# Mutating an antibody against a yeast protease propeptide/inhibitor

The target is a protease propeptide/inhibitor from Saccharomycetales: MSQPSKSSFIFRCKESTGDEELSKLKQDVVGKGGTITHEYTLFKGFAATLPEDSVTALEEHPHIEAVEKDQEVKIQ

The starting binder is an antibody Fv: VH: EVQLVQSGPELKKPGASVKVSCKASGYSSTDLDMNWVRQAPGQGLEWMGWILSGGSRPTYADDFKGRFVFSLDTSVSTAYLQISSLKAEDTAVYYCERKQEPDNWGQGTLVTVSS VL: DIQVTQSPSSLSASVGDRVTITCITSTDVGYSLNWYQQKPGKVPKLLISGASSLQPGVPSRFSGSGSGTDFTLTISSLQPEDVATYYCLQNYGFLFTFGQGTKVEIK

In silico complex, binder last:
């Protein structure tokens, strides 16, 4: 059984998100097979690796403001 | 206590390059999430973009895509702003900033570009 | 990018006056709006985050309100030390925008 490929994503949560909701959201990400890789200080949010097809459902999560795929730096 | 100390003022000619440093102290060397903000003389604040220590690439505001490059060196707790192909309109004070409680701003670096 | 229009661009008021400054964003940013104060010759200072959350050490005469597209910073009783330029910043998503600033003076 092959596993879906995973990519790194940056999740921005709404400013109204409380600490308990943020923790539950991170737990949901882990429950979907994701790994939390970083927690940010510039905004409420975190980075995680997830299968790309799992991200679509999270983009509609009530506490998610925005999601962006973490892009590789292109070095010429 | 977190402190951001920026490199000193720069006087440059058009076409040159400059690299502004922003050294952070009083925190973990692996956490250098940083905003960059520009203020031209007598003008307002402009958000230039950010670089996240947990991300693979910086994010730039549209006006700052191209000649402006953010980087981090976590081994010396320092963020950098490099500006290439300098133009007279690049003359400004450049700030680094971290949002913490309380928020923390570098003292600013004046870059002057004139012929 | 989300446009931010701050008004007025400048104002002059007496000590003790109530001062209001507004920011309007081109799209709904929820509560993702900060207010900053920059006194002459100084670096900017965060006053209010998340539209209404007052930062530690900021006097209680400062308050913020609004959500969506319309936001207000209020100084309930202007003091001489409040002479500064005030900026809002929308920080929705991953691309942020400052308003153009409001210069506040004592007449």
């Amino acid at each position: 059984m092959s596993q879906p490929s995973k990519s790194s994503f940056i999740f921005r949560c709404k400013e109204s998100t409380g600490d308990e909701e943020l923790s539950k959201l991170k737990q949901d990400v882990v429950g979907k097979g994701g790994t939390i890789t970083h927690e940010y200080t510039l905004f409420k949010g975190f980075a995680a690796t997830l299968p790309e097809d799992s991200v679509t459902a999270l983009e509609e999560h009530p506490h998610i403001e925005a999601v962006e795929k973490d892009q590789e730096v292109k070095i010429q | 206590e977190v402190q951001l100390v920026q490199s000193g003022p720069e006087l440059k000619k058009p076409g040159a390059s400059v690299k502004v440093s922003c050294k952070a102290s009083g925190y973990s060397s692996t956490d250098l999430d940083m905003n960059w903000v520009r203020q031209a003389p007598g003008q307002g604040l402009e958000w230039m973009g950010w670089i996240l220590s947990g991300g693979s690439r910086p994010t730039y505001a549209d006006d700052f895509k191209g000649r402006f490059v953010f980087s981090l060196d976590t081994s010396v707790s320092t963020a950098y702003l490099q500006i290439s192909s300098l133009k007279a309109e690049d003359t400004a004070v450049y700030y680094c900033e971290r949002k913490q409680e309380p928020d923390n701003w570098g003292q600013g670096t004046l870059v002057t570009v004139s012929s | 990018d989300i446009q931010v229009t701050q008004s007025p661009s400048s104002l002059s008021a007496s000590v003790g006056d109530r001062v209001t400054i507004t920011c309007i964003t081109s799209t709904d940013v929820g509560y993702s709006l900060n207010w900053y104060q920059q006194k002459p010759g100084k670096v900017p200072k965060l006053l209010i985050s998340g539209a209404s959350s007052l930062q530690p050490g900021v006097p209680s005469r400062f308050s913020g309100s609004g959500s969506g597209t319309d936001f207000t910073l209020t100084i309930s009783s202007l003091q001489p030390e409040d002479v500064a330029t005030y900026y809002c910043l929308q920080n929705y998503g991953f691309l942020f925008t400052f308003g153009q600033g409001t210069k506040v003076e004592i007449k």

The site spans strands and loops of the target. Y40, L42 and F43 offer a largely hydrophobic surface to the heavy chain, while the light chain meets I10, R12, F43 and the stretch from E65 to E68. Numbering is sequential along each chain, and residues without a heavy-chain or light-chain label belong to the target.

Each variant is compared with the best design so far, called the reference. All structures and binding outcomes here are computed rather than measured.

## 1. Light-chain F94H

Light-chain F94, in CDR-L3, rests against target I10, R12, F43, A66, V67 and E68. Might the F94H variant be expected to bind more poorly? Yes, far poorer binding is expected. The complex cannot be modelled reliably, but the smaller, more polar histidine probably suits this partly hydrophobic patch less well.

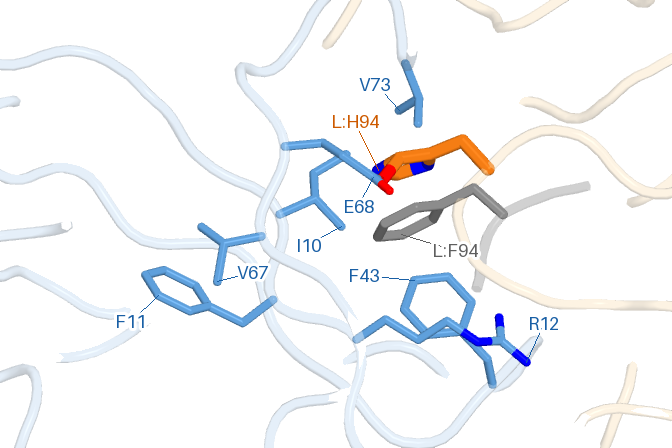
Light-chain F94H near target I10, R12 and F43, with the old side chain gray, the new one orange and target residues blue. In every panel, a dashed line is a polar contact in that particular model; the text goes by what most predictions agree on, which may be fewer bonds.

## 2. Heavy-chain R98H

Heavy-chain R98, in CDR-H3, only grazes target L42. Is R98H an upgrade? No, it is a predicted downgrade. The variant's placement is uncertain, and arginine's marginal contact does not explain the loss.

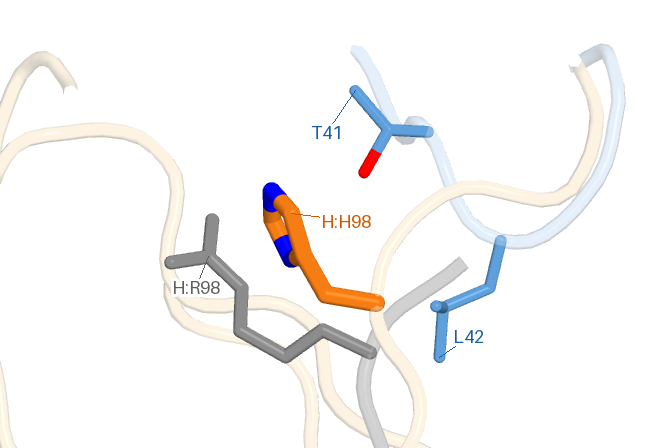
Heavy-chain R98H beside target T41 and L42.

## 3. Heavy-chain L52S

Heavy-chain L52, in CDR-H2, lies against target Y40 and F43. Following L52S, how does the binder compare with the reference? It is predicted to bind better and becomes the new reference.

Serine keeps the Y40 contact and hydrogen-bonds to H38. Heavy-chain D31 also gains contact with H38, and heavy-chain W50 with Y40. A small polar residue may let the surrounding loops settle closer.

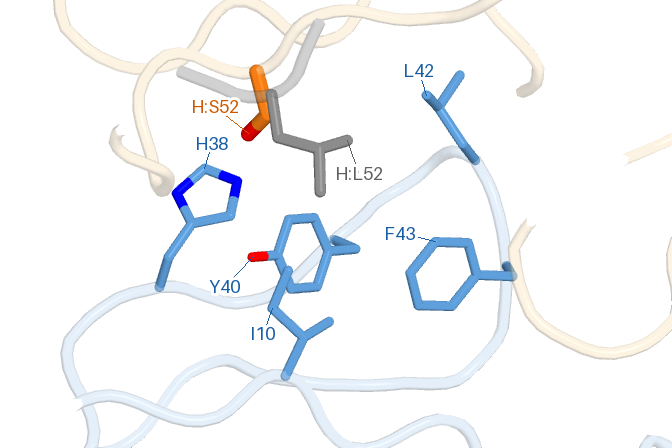
Heavy-chain L52S with target H38, Y40 and F43.

## 4. Light-chain S32D + N91L

Light-chain S32, in CDR-L1, hydrogen-bonds to target E65, and light-chain N91, in CDR-L3, bonds to R12 through its backbone. Does S32D + N91L help or hurt? It helps predicted binding, and both mutations are kept.

The aspartate forms a salt bridge with R12, touches E15 and hydrogen-bonds to its backbone, though it sits near the like-charged E65. The leucine retains the backbone bond and adds contact with E15, while light-chain F96 now meets F43. Charge pairing and added packing plausibly outweigh the repulsion, but neither mutation can be credited alone.

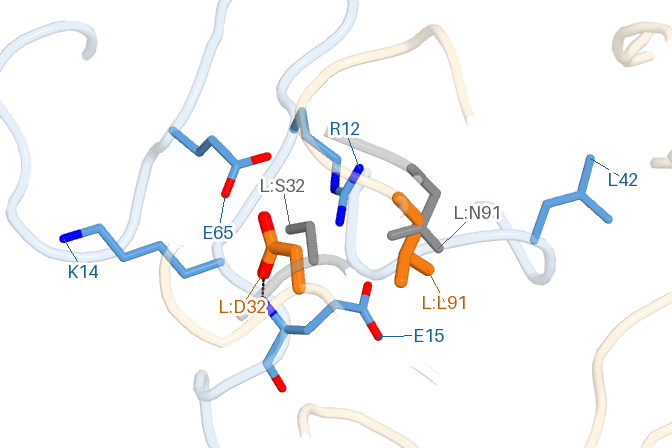
Light-chain S32D + N91L with target R12, E15 and E65.

## 5. Light-chain G93Q

Light-chain G93, in CDR-L3, makes backbone hydrogen bonds to target R12 and E65. Which way does predicted affinity move with G93Q? Upward, so glutamine joins the reference.

The backbone bonds survive, and the new residue leans on E65 and A66, although light-chain F94 loses its A66 contact. Glutamine seems to fill space that glycine leaves empty.

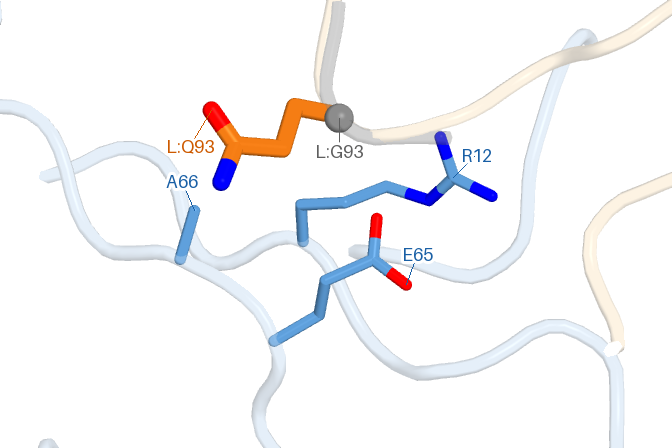
Light-chain G93Q with target R12, E65 and A66.

## 6. Heavy-chain E101H + light-chain F96M

Heavy-chain E101, in CDR-H3, sits near the similarly negative target E15, and light-chain F96, in CDR-L3, contacts F43. Is the E101H + F96M variant better, worse or the same? Far worse, by prediction, with no dependable binding arrangement. Losing the aromatic contact may cost more than easing repulsion gains, but the two effects are not separated.

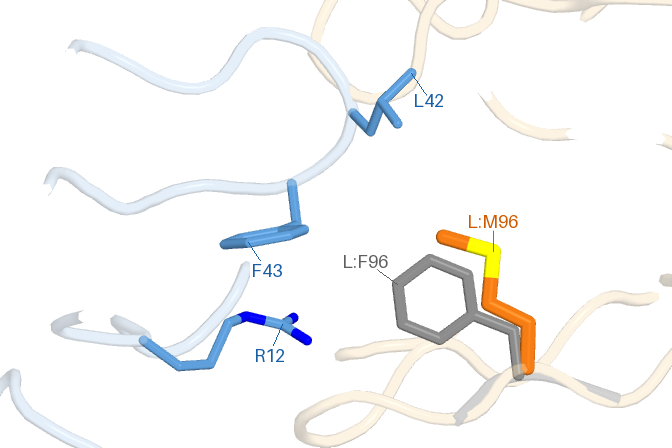
Light-chain F96M laid onto the earlier design's pose, near target R12, L42 and F43.

## 7. Heavy-chain M34R + R98K

Heavy-chain M34, in CDR-H1, scarcely reaches target L42, while heavy-chain R98 makes a backbone hydrogen bond to T41 in the current reference. Should we expect M34R + R98K to weaken binding? Yes, weaker binding is expected.

Both new residues merely brush L42, and that backbone bond disappears. Heavy-chain D31 shifts from H38 to T41, and Y40 trades contacts with heavy-chain D33 and G54 for a bond to heavy-chain S56. Either mutation could be unsettling the loops.

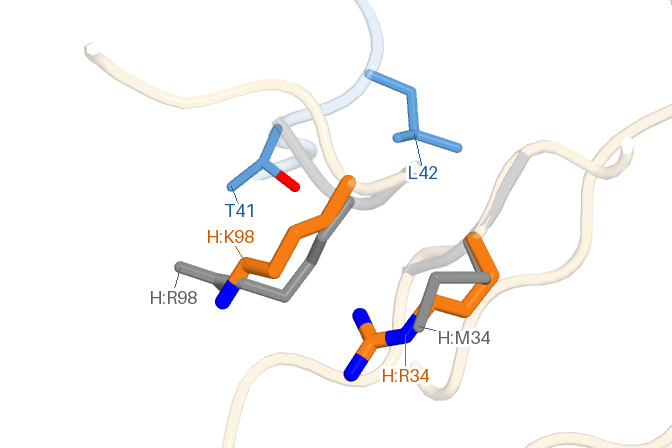
Heavy-chain M34R + R98K near target T41 and L42.

## 8. Heavy-chain M34H + light-chain Q93W

Heavy-chain M34 hardly meets target L42, whereas light-chain Q93 bonds to R12 and E65 and lies against E65 and A66. Is M34H + Q93W an upgrade? No, it is a large predicted downgrade, and no clear docking emerges. Tryptophan may be too bulky here, or histidine may disturb the heavy chain's own packing.

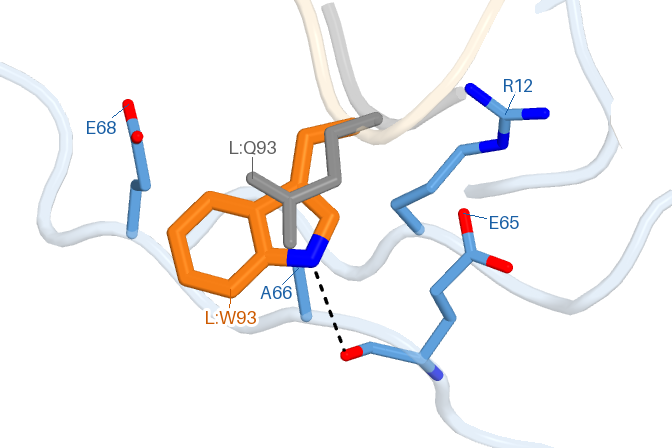
Light-chain Q93W with target R12, E65 and A66.

## 9. Heavy-chain W50I + light-chain D32Y

Heavy-chain W50, in CDR-H2, covers target Y40, L42 and F43, and light-chain D32 engages R12 and E15. After W50I + D32Y, how does binding compare? It is predicted to be far worse than the reference's. The geometry is uncertain, but the variant gives up both a broad aromatic surface and the charge that pairs with R12, and either could matter.

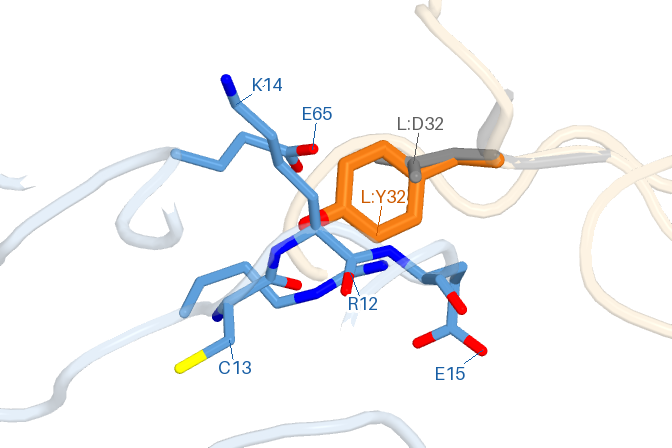
Light-chain D32Y laid onto the earlier design's pose, near target R12, E15 and E65.

## 10. Heavy-chain S53D

Heavy-chain S53, in CDR-H2, only skims target H38. Does S53D help or hurt? It hurts predicted binding. Aspartate makes equally little contact, and heavy-chain S56 loses its bond to the Q71 backbone. The added charge may shift the loop, though the contacts offer no firm explanation.

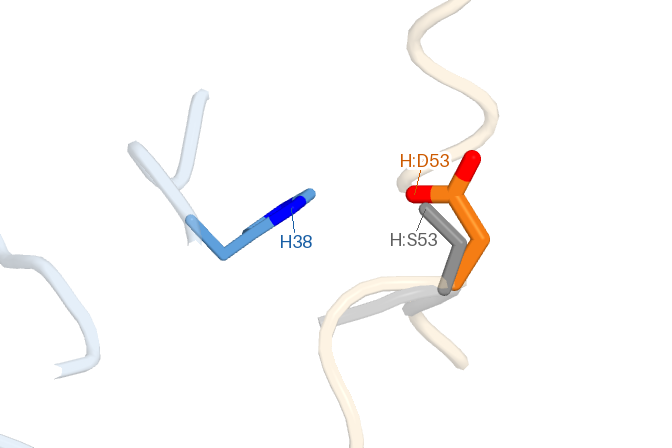
Heavy-chain S53D beside target H38.

## 11. Light-chain F94G

Light-chain F94 now nestles among target I10, R12, F43 and E68. Where does predicted affinity go with F94G? Sharply downward, leaving no trustworthy model of the complex. Together with the histidine result, this suggests that the patch needs a large hydrophobic side chain.

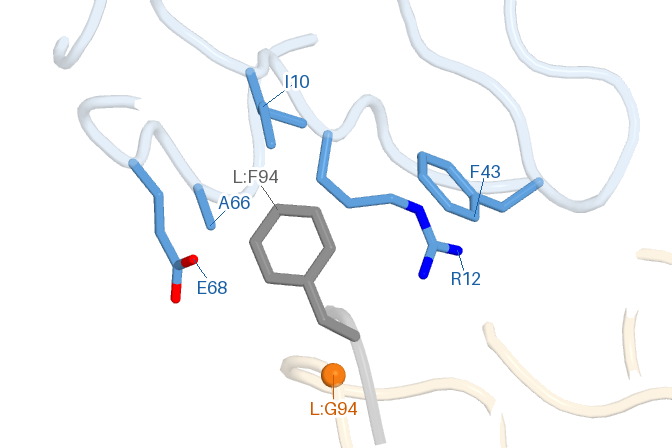
Light-chain F94G laid onto the earlier design's pose, near target I10, R12, F43 and E68.

## 12. Heavy-chain W50I

Heavy-chain W50, spanning target Y40, L42 and F43, now changes alone. Is the W50I variant better, worse or the same? Its computed binding is far worse.

Isoleucine reaches L42 and F43 but not Y40, which also loses its bond to the heavy-chain G54 backbone. A new bond from heavy-chain D31 to the E39 backbone apparently cannot make up for the missing ring system.

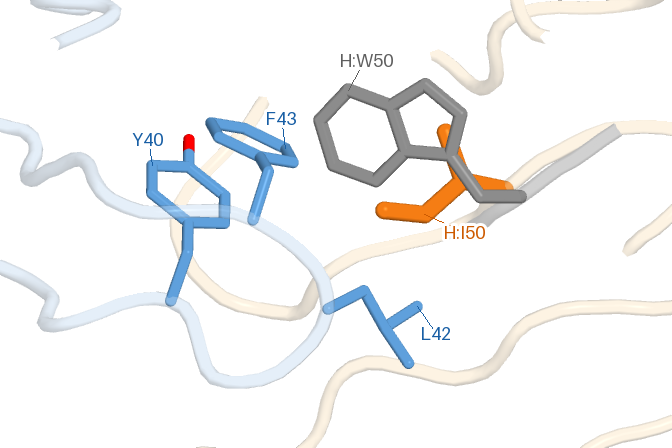
Heavy-chain W50I with target Y40, L42 and F43.

## 13. Heavy-chain W50V

Valine now replaces the same tryptophan over target Y40, L42 and F43. Might heavy-chain W50V bind more poorly? Yes, much poorer binding is expected. Its contacts cannot be assigned reliably, but valine is smaller even than isoleucine and probably cannot span this patch either.

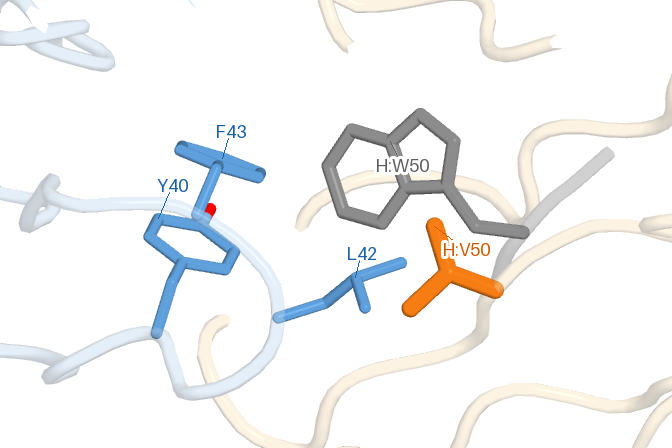
Heavy-chain W50V with target Y40, L42 and F43.

## 14. Light-chain L91D

Light-chain L91 touches target E15 and bonds to R12 through its backbone. Is L91D an upgrade? No, it is a steep predicted downgrade.

Aspartate keeps the backbone bond and even adds a salt bridge to R12, while light-chain F94 regains A66. However, light-chain positions 91 and 32 both lose hold of E15, and heavy-chain S56 loses its Q71 bond. Another negative charge near light-chain D32 and target E15 probably costs more than the bridge returns.

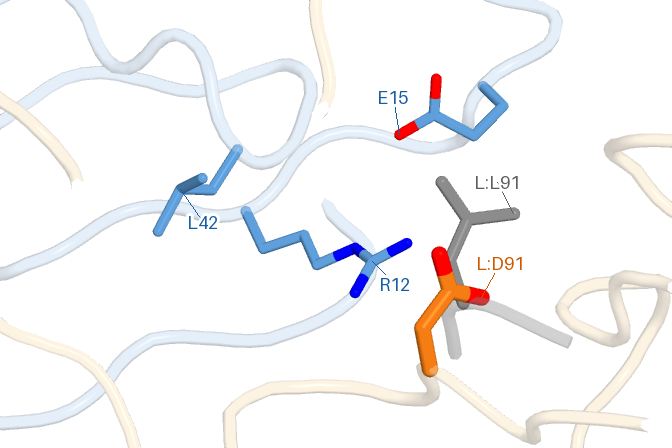
Light-chain L91D with target R12, E15 and L42.

## 15. Heavy-chain S52D

Heavy-chain S52 hydrogen-bonds to target H38 and contacts Y40. Following S52D, how does the binder compare? It is predicted to bind far worse than the reference.

Aspartate bonds to Y40 instead of H38. Heavy-chain D33 and G54 lose their Y40 contacts, and heavy-chain S56 loses its backbone bond to D70. Since serine also beats leucine, this spot seems to prefer something small, polar and uncharged.

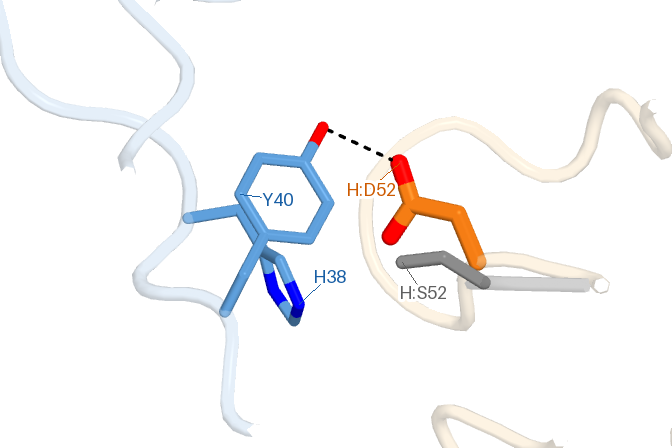
Heavy-chain S52D with target H38 and Y40.

## 16. Heavy-chain G55V

Heavy-chain G55, in CDR-H2, makes only glancing contact with target Y40 and D70. Does G55V help or hurt? It helps predicted binding and is kept. Valine settles against I10 and Y40, and this hydrophobic contact likely outweighs the loss of the bond from heavy-chain S56 to the Q71 backbone.

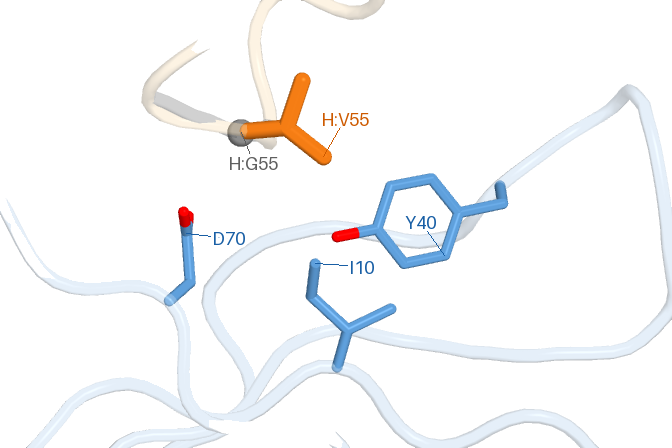
Heavy-chain G55V with target I10, Y40 and D70.

## What this target wants from a binder

The best design combines heavy-chain L52S + G55V with light-chain S32D + N91L + G93Q. Its interface is modelled with confidence, and it is predicted to bind far better than the starting antibody.

Its sequence is: VH: EVQLVQSGPELKKPGASVKVSCKASGYSSTDLDMNWVRQAPGQGLEWMGWISSGVSRPTYADDFKGRFVFSLDTSVSTAYLQISSLKAEDTAVYYCERKQEPDNWGQGTLVTVSS VL: DIQVTQSPSSLSASVGDRVTITCITSTDVGYDLNWYQQKPGKVPKLLISGASSLQPGVPSRFSGSGSGTDFTLTISSLQPEDVATYYCLQLYQFLFTFGQGTKVEIK

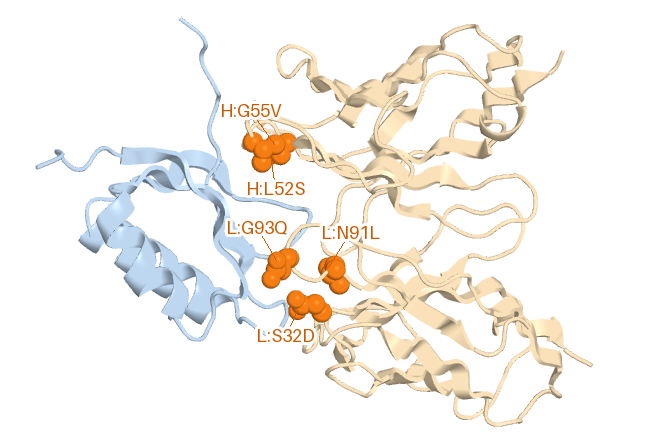
The final complex, with the target pale blue, the binder pale orange and side chains that differ from the start as orange spheres.

The predictions favor large aromatic anchors: heavy-chain W50 across target Y40, L42 and F43, and light-chain F94 against I10, R12 and F43. In CDR-H2, they favor a small neutral hydrogen-bonding residue at heavy-chain 52 and a compact hydrophobic one at heavy-chain 55. Around target R12, E15 and E65, they favor light-chain D32 paired with L91, plus light-chain Q93, which adds packing while preserving the backbone bonds.

They argue against shrinking either anchor, and against aspartate at heavy-chain 52 or 53 or at light-chain 91, even where it offers a salt bridge. They also favor keeping heavy-chain R98 despite its sparse contacts. Leaving heavy-chain M34 and E101 and light-chain F96 alone looks prudent too, though that evidence comes only from paired mutations.